The target was a co-chaperone DjlA N-terminal domain-containing protein from Roseobacteraceae.

Target sequence: MGSIVQTALTLEDKRAGREHRESLVAFFVKSRQHEAWPEDKASDDPQFVLAIPLLVIAGSNSPGERDVDQLVQLLKISPIFRGYPEDELQSLIHDCVQAKSEMNVEQTCANVSESLSLPLRETALSLAMQVVLIDGSYDEIEHDKLFEIAMALGIESDRFLHMFEVLVILHRTLD

Starting minibinder sequence: SAEEELRKMALEFIKKSPNALEYMKLIKENRDELIRAFKENGGDEEFEGFESEEELLKAIFYYIQRFKTRVYMTYLIENR

Here is the predicted structure of the unmutated complex.
Amino acid sequence: MGSIVQTALTLEDKRAGREHRESLVAFFVKSRQHEAWPEDKASDDPQFVLAIPLLVIAGSNSPGERDVDQLVQLLKISPIFRGYPEDELQSLIHDCVQAKSEMNVEQTCANVSESLSLPLRETALSLAMQVVLIDGSYDEIEHDKLFEIAMALGIESDRFLHMFEVLVILHRTLD
Amino acid sequence: SAEEELRKMALEFIKKSPNALEYMKLIKENRDELIRAFKENGGDEEFEGFESEEELLKAIFYYIQRFKTRVYMTYLIENR
């Protein structure tokens, strides 16, 4: 009896994860091709939160297994994603990172803004900020990228600063 | 360049105002001077197609905010 219930839950989780992955990949591909996300397919689906940290990872000089692993670890403790199977998260992120390197920040943010409420857009930006802070290679280029993303998501500059300040506190070094 | 001049203005406004509302007030109170300084430093060429003073003020606000956040975030990182 318990085995049957566990099997059913596992199958439902895999199907749900597959549907989210396929939607996110299509969303990301359309954004890179300068295509708006269709209004009749608009979804308030929290997985589109991933599009913003993926912009940061895919735009880096050498995205690799470390970048994917770091984002997966962040997602495992995120209330939105911690119920997802880790192998499905890793596969999804890997597939998105393996897409061509040229990023369309403006279109991606426009599509995210059509699909997500402001609180979820803030969550997405926070994840992207954490990716930058964990990597440790913050500079003027990374700032300008994050600022452009924030403005395109409709996040005010004071809010952007407050979010970053709190995350810097979390990621302080002992030096 | 116009971006470099906006950086100088942003530093002055940051020193005068600790918050966004007062910062916008200072921009609006100095709009004619800011518009003139922006145009004199090649700003029209960098912001093609400005047809109204309001669009120009929005561009100035964007660049000043970007520079303000750049300065503060660099400070946070350097002192973490």

All structures and binding outcomes below are computational predictions, and none was tested experimentally.

## Variant 1: A20V

A20V, in helix 2, yielded a binder predicted to grip the target more firmly than the starting design. Ala20 had only grazed target Asp158, whereas Val20 packed against target Leu161, His162 and Glu165. Binder Tyr23 and Met24 also gained contacts, while Lys68 lost its salt bridge to target Asp158. Closer seating of helix 2 probably outweighed the losses along helix 3. This variant became the baseline.

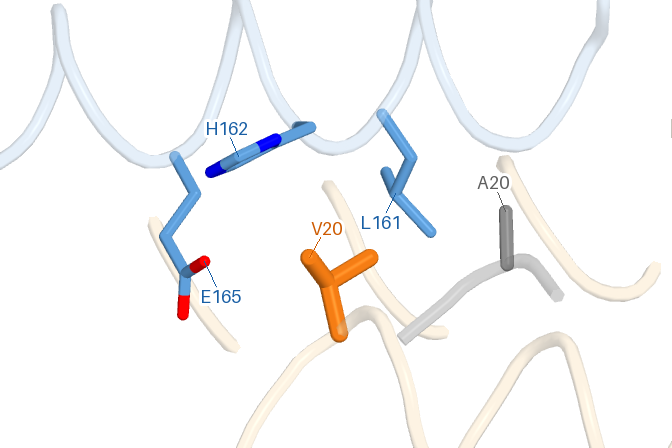
A20V near target Leu161, His162 and Glu165, with the old binder overlaid on the new pose; the old side chain is gray, the new one orange and target residues blue. Dashes in these pictures mark polar contacts in a single prediction; only those that persist from model to model count as bonds in the text.

## Variant 2: K68Y

With K68Y in helix 3, predicted affinity rose sharply. Neither Lys68 nor Tyr68 made a steady target contact, so the effect was presumably indirect. Elsewhere, binder Arg66 gained a salt bridge to target Asp144 and Arg80 reached target Arg172, while Met73 and Leu76 lost some packing. These changes did not clearly explain so large a gain. K68Y was carried forward.

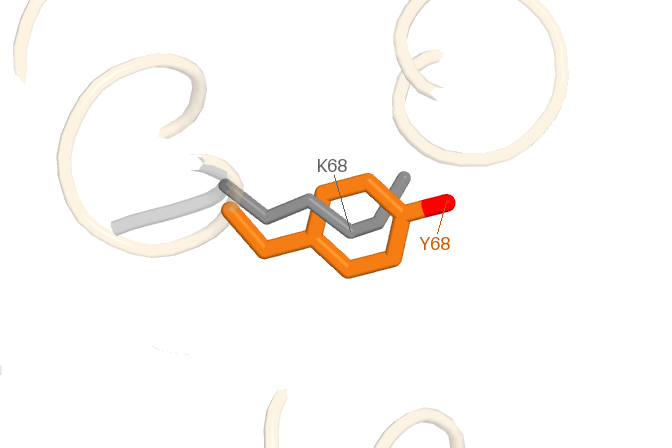
K68Y, with no target residue close enough to be drawn.

## Variant 3: Q65P and I77V

When Q65P and I77V were made together in helix 3, predicted binding dropped steeply. In the baseline, Gln65 packed against target Phe147 and hydrogen-bonded to target Ser157, and Ile77 rested on target Tyr138. The variant could not be placed reliably on the target. Proline may have disrupted the helix and valine shortened a hydrophobic contact, but the effects could not be separated. Neither edit was kept.

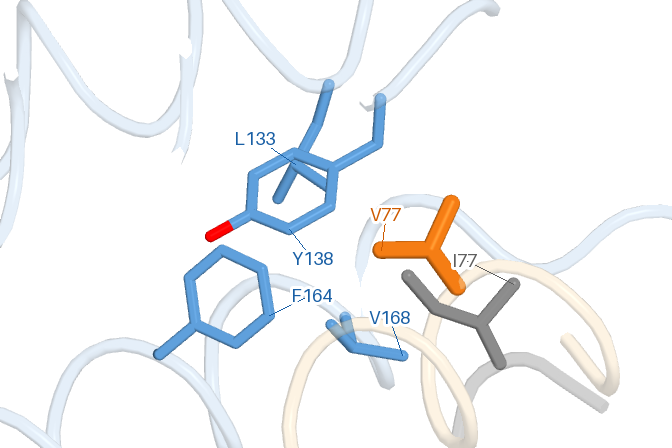
I77V with target Leu133, Tyr138, Phe164 and Val168.

## Variant 4: M24K and M73V

The variant combining M24K in helix 2 with M73V in helix 3 was modelled as a much weaker binder. Lys24 formed salt bridges to target Glu156 and Asp158 but lacked the packing of Met24 on Ser157 and Leu161. Val73 touched target Tyr138 and Phe164, losing His143, Leu161 and Val168, and the binder shifted. The new charge pairs apparently did not compensate for lost packing, although neither edit could be blamed individually. The baseline was retained.

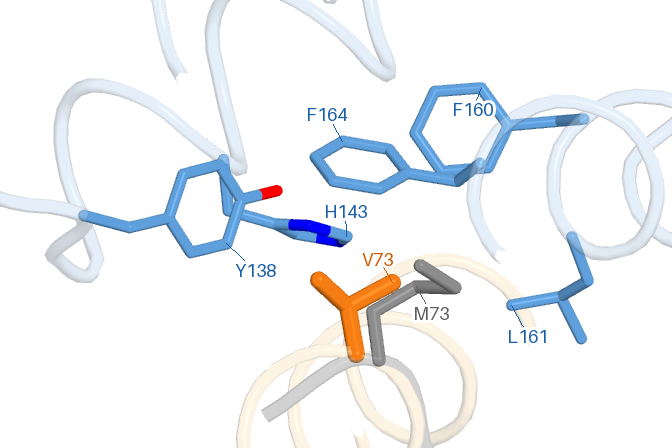
M73V with target Tyr138, His143, Phe160, Leu161 and Phe164, the old binder overlaid on the new pose.

## Variant 5: T69V

T69V, in helix 3, gave a binder expected to hold the target far less firmly. Valine resembles threonine in shape and still packed against target Phe147, Phe160 and Leu161, but it has no hydroxyl, and the hydrogen bond to target His143 disappeared. The pose moved, and binder Gln65 and Arg70 also lost hydrogen bonds. The threonine hydroxyl therefore seemed to help position the helix. Thr69 was retained.

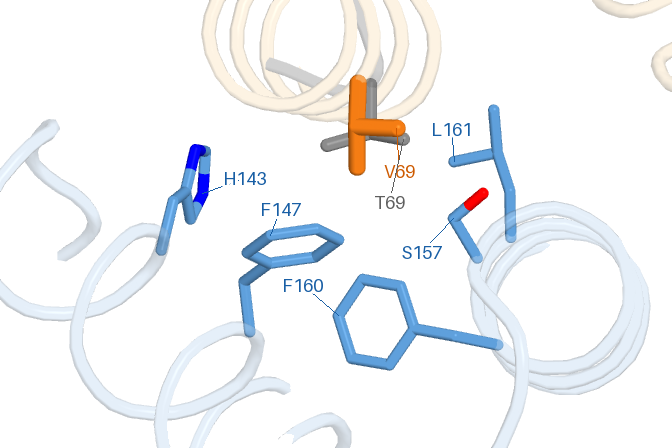
T69V with target His143, Phe147, Ser157, Phe160 and Leu161.

## Variant 6: M73L

With M73L, predicted affinity held about steady. Like Met73, Leu73 packed against target Leu161 and Phe164, but it exchanged His143 and Val168 for Tyr138. Binder Arg70 switched its salt bridge from target Asp144 to Glu140. One medium-sized hydrophobic side chain appeared to substitute evenly for another on this largely nonpolar patch. The edit was not adopted.

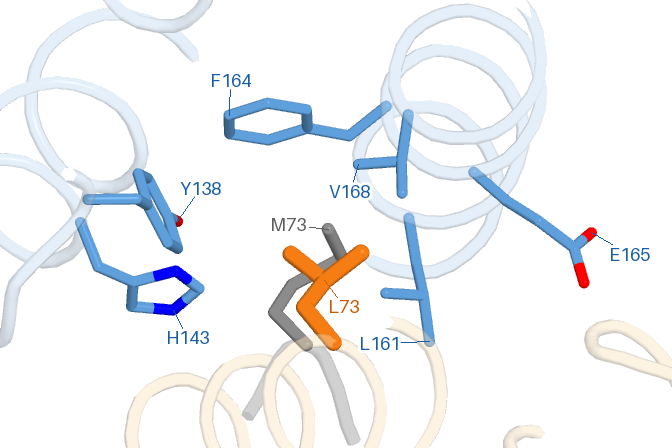
M73L with target Tyr138, His143, Leu161, Phe164, Glu165 and Val168.

## Variant 7: R66F

On introducing R66F in helix 3, predicted binding went down sharply. Arg66 had packed against target Asp144 and Phe147 while forming salt bridges to Asp144 and Glu148. Phe66 kept the packing and added target His143, but could not pair with the carboxylates, and the binder moved. A neutral ring was probably a poor match for this acidic stretch. Arg66 was retained.

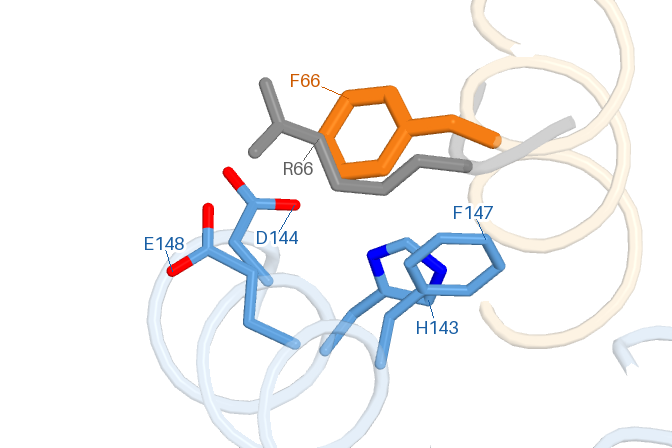
R66F with target His143, Asp144, Phe147 and Glu148.

## Variant 8: M24Y

The M24Y variant emerged from modelling as a far weaker binder. Tyr24 touched the same target residues as Met24, namely Ser157, Asp158 and Leu161. However, binder Lys28 and Arg66 lost salt bridges to target Asp158 and Asp144, respectively, and Gln65 lost its hydrogen bond to target Ser157. The rigid ring may have fitted less well than flexible methionine, disturbing polar contacts across the interface. The edit was discarded.

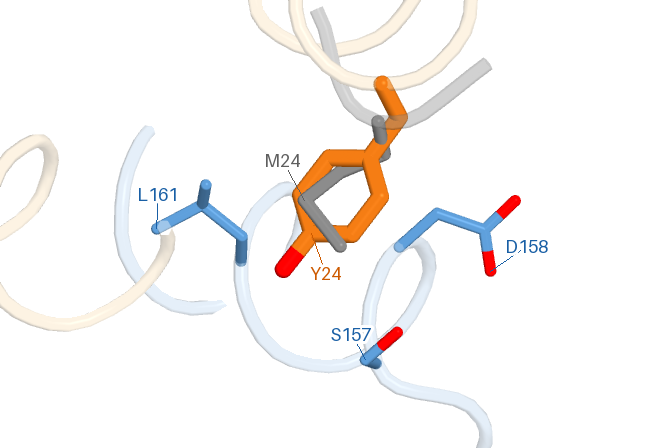
M24Y with target Ser157, Asp158 and Leu161.

## Variant 9: K28R

K28R, in helix 2, produced a binder with a weaker predicted grip than the baseline. Lys28 had formed salt bridges to target Glu156 and Asp158, whereas Arg28 paired only with Asp158. Although the charge was conserved, the broader guanidinium group may have been harder to place between these carboxylates. Lys28 was retained.

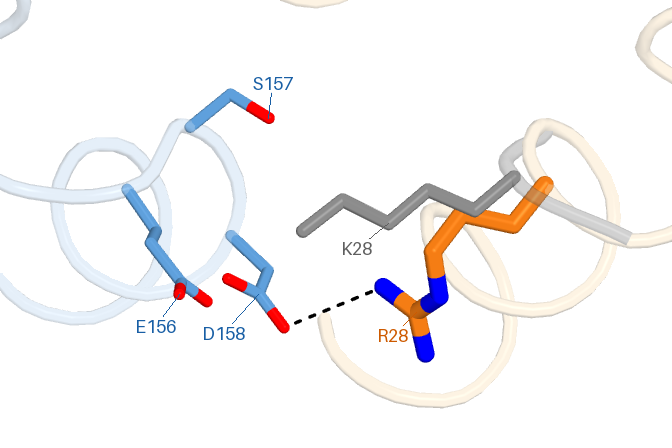
K28R with target Glu156, Ser157 and Asp158.

## Variant 10: Y62L and R66K

With both Y62L and R66K in helix 3, computed affinity was essentially unchanged. Leu62 packed against target Phe147 and Met151 as Tyr62 had, suggesting that an aromatic ring was not essential there. Lys66 preserved the packing of Arg66 and its salt bridge to target Glu148, though not the bridge to Asp144. The pair was tolerated, presumably because hydrophobicity and charge were conserved, but was not carried forward.

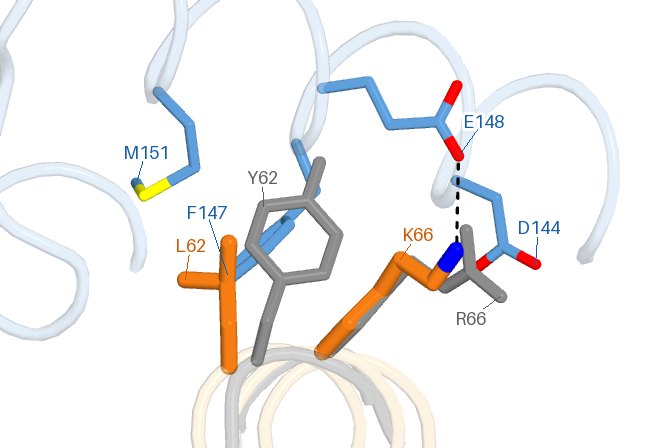
R66K and Y62L with target Asp144, Phe147, Glu148 and Met151.

## Variant 11: M24N

When M24N was made, predicted binding fell substantially. The short, polar Asn24 made no steady contact where Met24 had covered target Ser157, Asp158 and Leu161. The pose shifted, and binder Val20 and Tyr23 lost packing as well. Together with the tyrosine result, this suggested that helix 2 relied on a long, flexible, nonpolar side chain here. The baseline was unchanged.

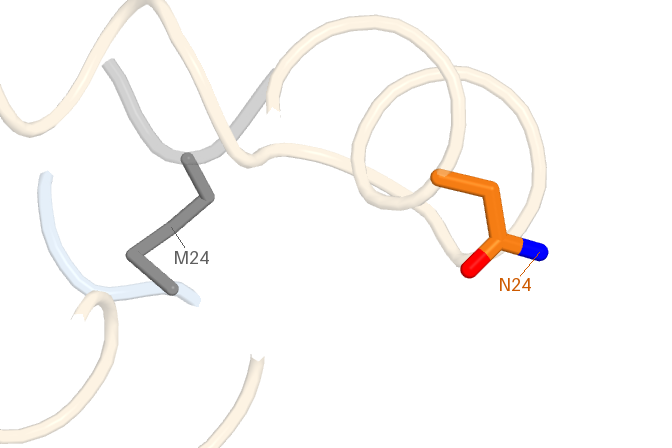
M24N, with the old binder overlaid on the new pose and no target residue close enough to be drawn.

## Variant 12: R66Y

In the modelled complex, the R66Y variant appeared to bind much more weakly. Tyr66 packed against target His143 and Phe147 and hydrogen-bonded to Asp144, but the salt bridges of Arg66 to Asp144 and Glu148 were gone, and the binder shifted. A hydroxyl apparently could not replace the positive charge, consistent with the phenylalanine and lysine variants. The edit was discarded.

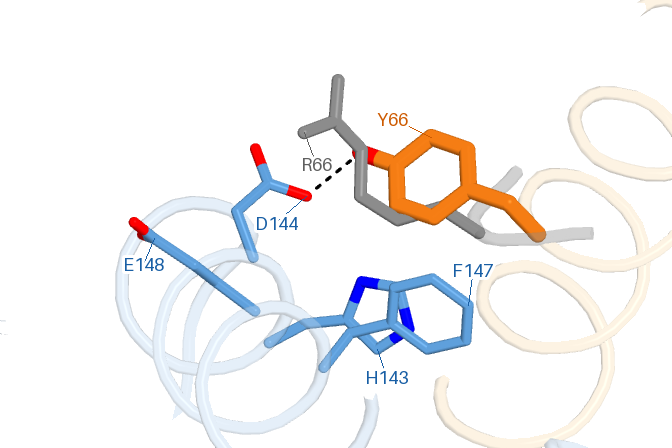
R66Y with target His143, Asp144, Phe147 and Glu148.

## Variant 13: L21R

L21R, in helix 2, yielded a binder predicted to hold the target about as firmly as the baseline. Leu21 had rested against target His162, while Arg21 found no steady partner. The leucine contact thus seemed peripheral, and an unpaired charge offered no evident benefit. Leu21 was retained.

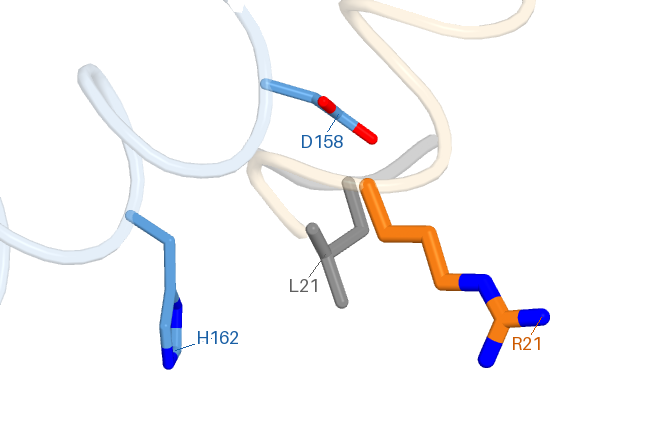
L21R with target Asp158 and His162.

## Variant 14: M73I

With M73I, expected affinity rose. Ile73 kept the contacts of Met73 with target Leu161, Phe164 and Val168, and exchanged His143 for Tyr138. Binder Arg70 also gained a salt bridge to target Glu140. Isoleucine reached both Tyr138 and Val168, which neither the leucine nor the valine variant had achieved, so its shape may have suited this hydrophobic patch better. This variant became the baseline.

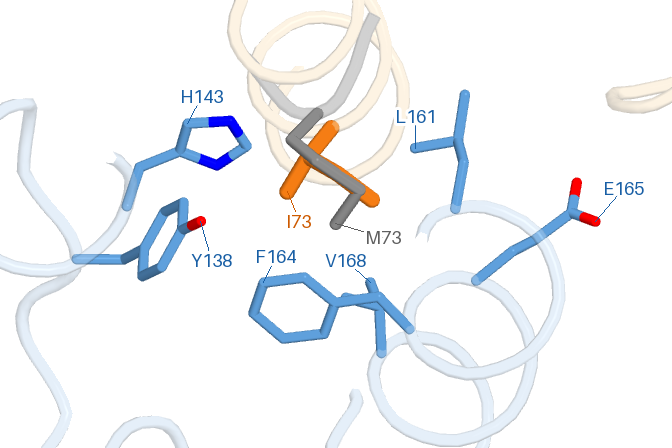
M73I with target Tyr138, His143, Leu161, Phe164, Glu165 and Val168.

## Variant 15: V20A and R66K

When V20A and R66K were combined, predicted binding stayed about level. Ala20 kept the packing on target Leu161 and Glu165, lost His162 and gained a backbone hydrogen bond to Glu165. Lys66 formed a salt bridge to target Glu148, where Arg66 in this baseline had paired with Asp144. Binder Leu21 gained contact with target Asp158, while Ile73 and Leu76 lost target Val168. The changes seemed to offset one another, and the pair was not adopted.

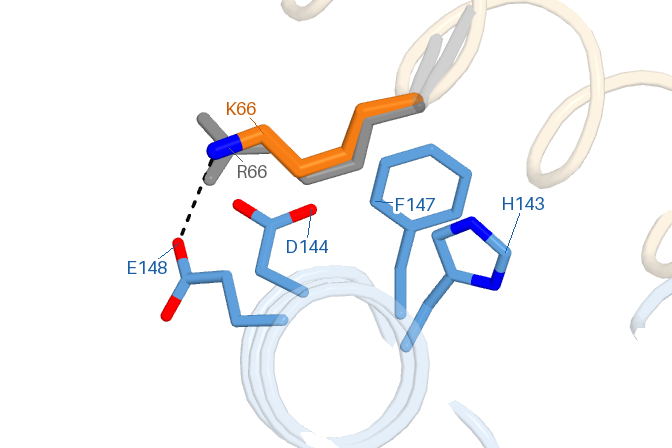
R66K with target His143, Asp144, Phe147 and Glu148.

## Variant 16: Y72Q

The variant carrying Y72Q in helix 3 was computed to be a far weaker binder. Tyr72 had packed against target Leu161 and Glu165 and hydrogen-bonded to Glu165, whereas Gln72 touched only Leu161. Binder Val20 also lost its packing on target Leu161, His162 and Glu165. The tyrosine ring may therefore have supported the seating of helix 2 as well as placing its own hydroxyl. Tyr72 was retained.

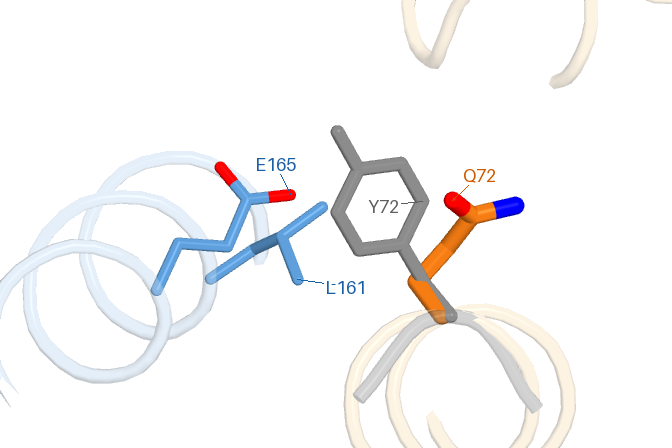
Y72Q with target Leu161 and Glu165.

## Variant 17: V20A and Y23S

V20A and Y23S, both in helix 2, gave a binder with a firmer predicted grip. Ala20 again packed against target Leu161 and Glu165, giving up His162 but forming a backbone hydrogen bond to Glu165. Ser23 made no steady contact where Tyr23 had touched target Leu161, and binder Leu21 gained target Asp158. Smaller side chains may have let the helix settle closer. Neither edit was tested alone on this baseline, so the gain belonged to the pair, and both were carried forward.

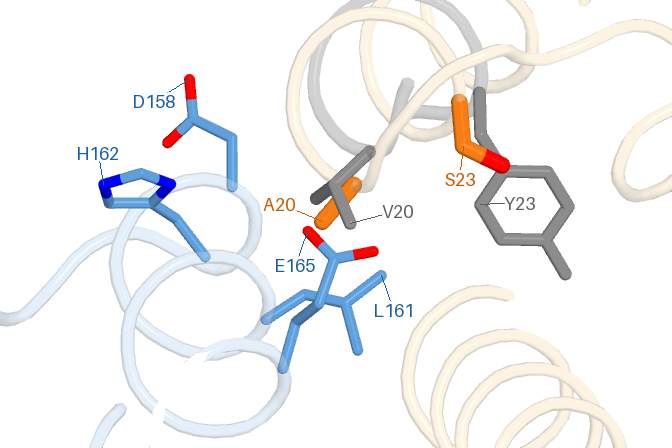
V20A and Y23S with target Asp158, Leu161, His162 and Glu165.

## Variant 18: A20L

With A20L, predicted affinity fell steeply. Leu20 only brushed target Leu161, losing both the packing and the backbone hydrogen bond that Ala20 made with Glu165. Binder Tyr72 also lost its contacts with target Glu165. Leucine was probably too large for a site that had accommodated alanine and valine. Ala20 was retained.

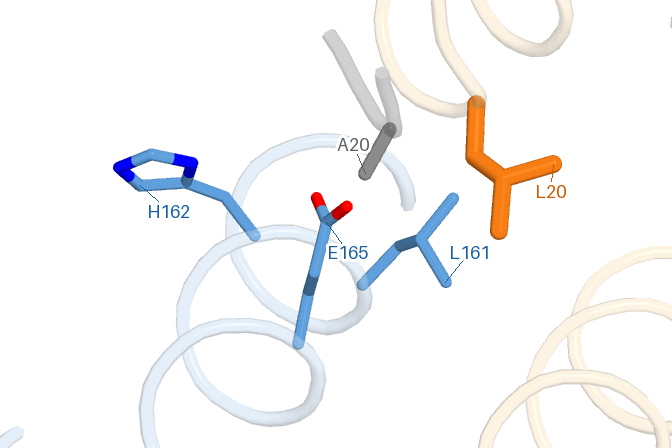
A20L with target Leu161, His162 and Glu165.

## Final design

Variant 17 was the best design overall, with a confidently modelled interface and much stronger predicted binding than the starting design. It differed from the start by Y23S, K68Y and M73I, position 20 having returned to alanine.

Final sequence: SAEEELRKMALEFIKKSPNALESMKLIKENRDELIRAFKENGGDEEFEGFESEEELLKAIFYYIQRFYTRVYITYLIENR

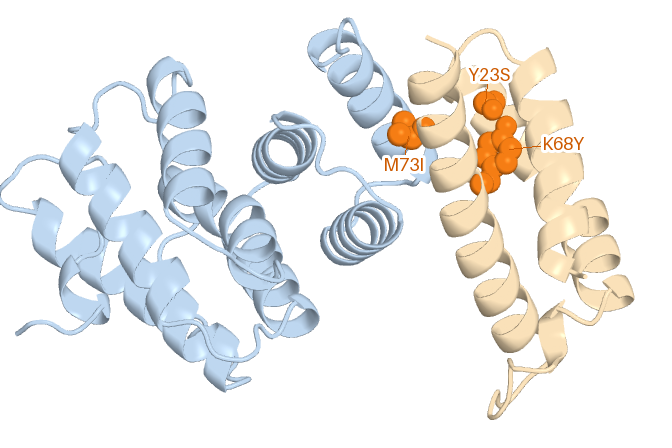
The final complex, with the target pale blue, the binder pale orange and side chains differing from the start shown as orange spheres.

## What the predictions favored

Binder helix 3 carried most of the interface, and the predictions favored hydrophobic packing there, supported by specific hydrogen bonds. Isoleucine was the best residue tried at position 73, against target Tyr138, His143, Leu161, Phe164 and Val168, with binder Leu76 and Ile77 alongside. Threonine at 69 and tyrosine at 72 combined packing with hydrogen bonds to target His143 and Glu165, respectively. Tyrosine or leucine at 62 covered target Phe147 and Met151. Tyrosine was also strongly favored over lysine at 68, despite making no steady contact.

Positive charge suited the target's acidic patches. Position 66 favored arginine, with lysine tolerated in paired edits, facing target Asp144 and Glu148. Binder Arg70 paired with target Glu140 and Asp144, and lysine was preferred to arginine at 28, beside target Asp158.

On helix 2, the predictions favored methionine at 24, against target Ser157, Asp158 and Leu161, and a small residue at 20, best as alanine together with Ser23. Position 21 appeared more permissive.

The predictions argued against leucine at 20, tyrosine or asparagine at 24, aromatic residues at 66, valine at 69 and glutamine at 72. Q65P with I77V and M24K with M73V were also disfavored, though only as pairs.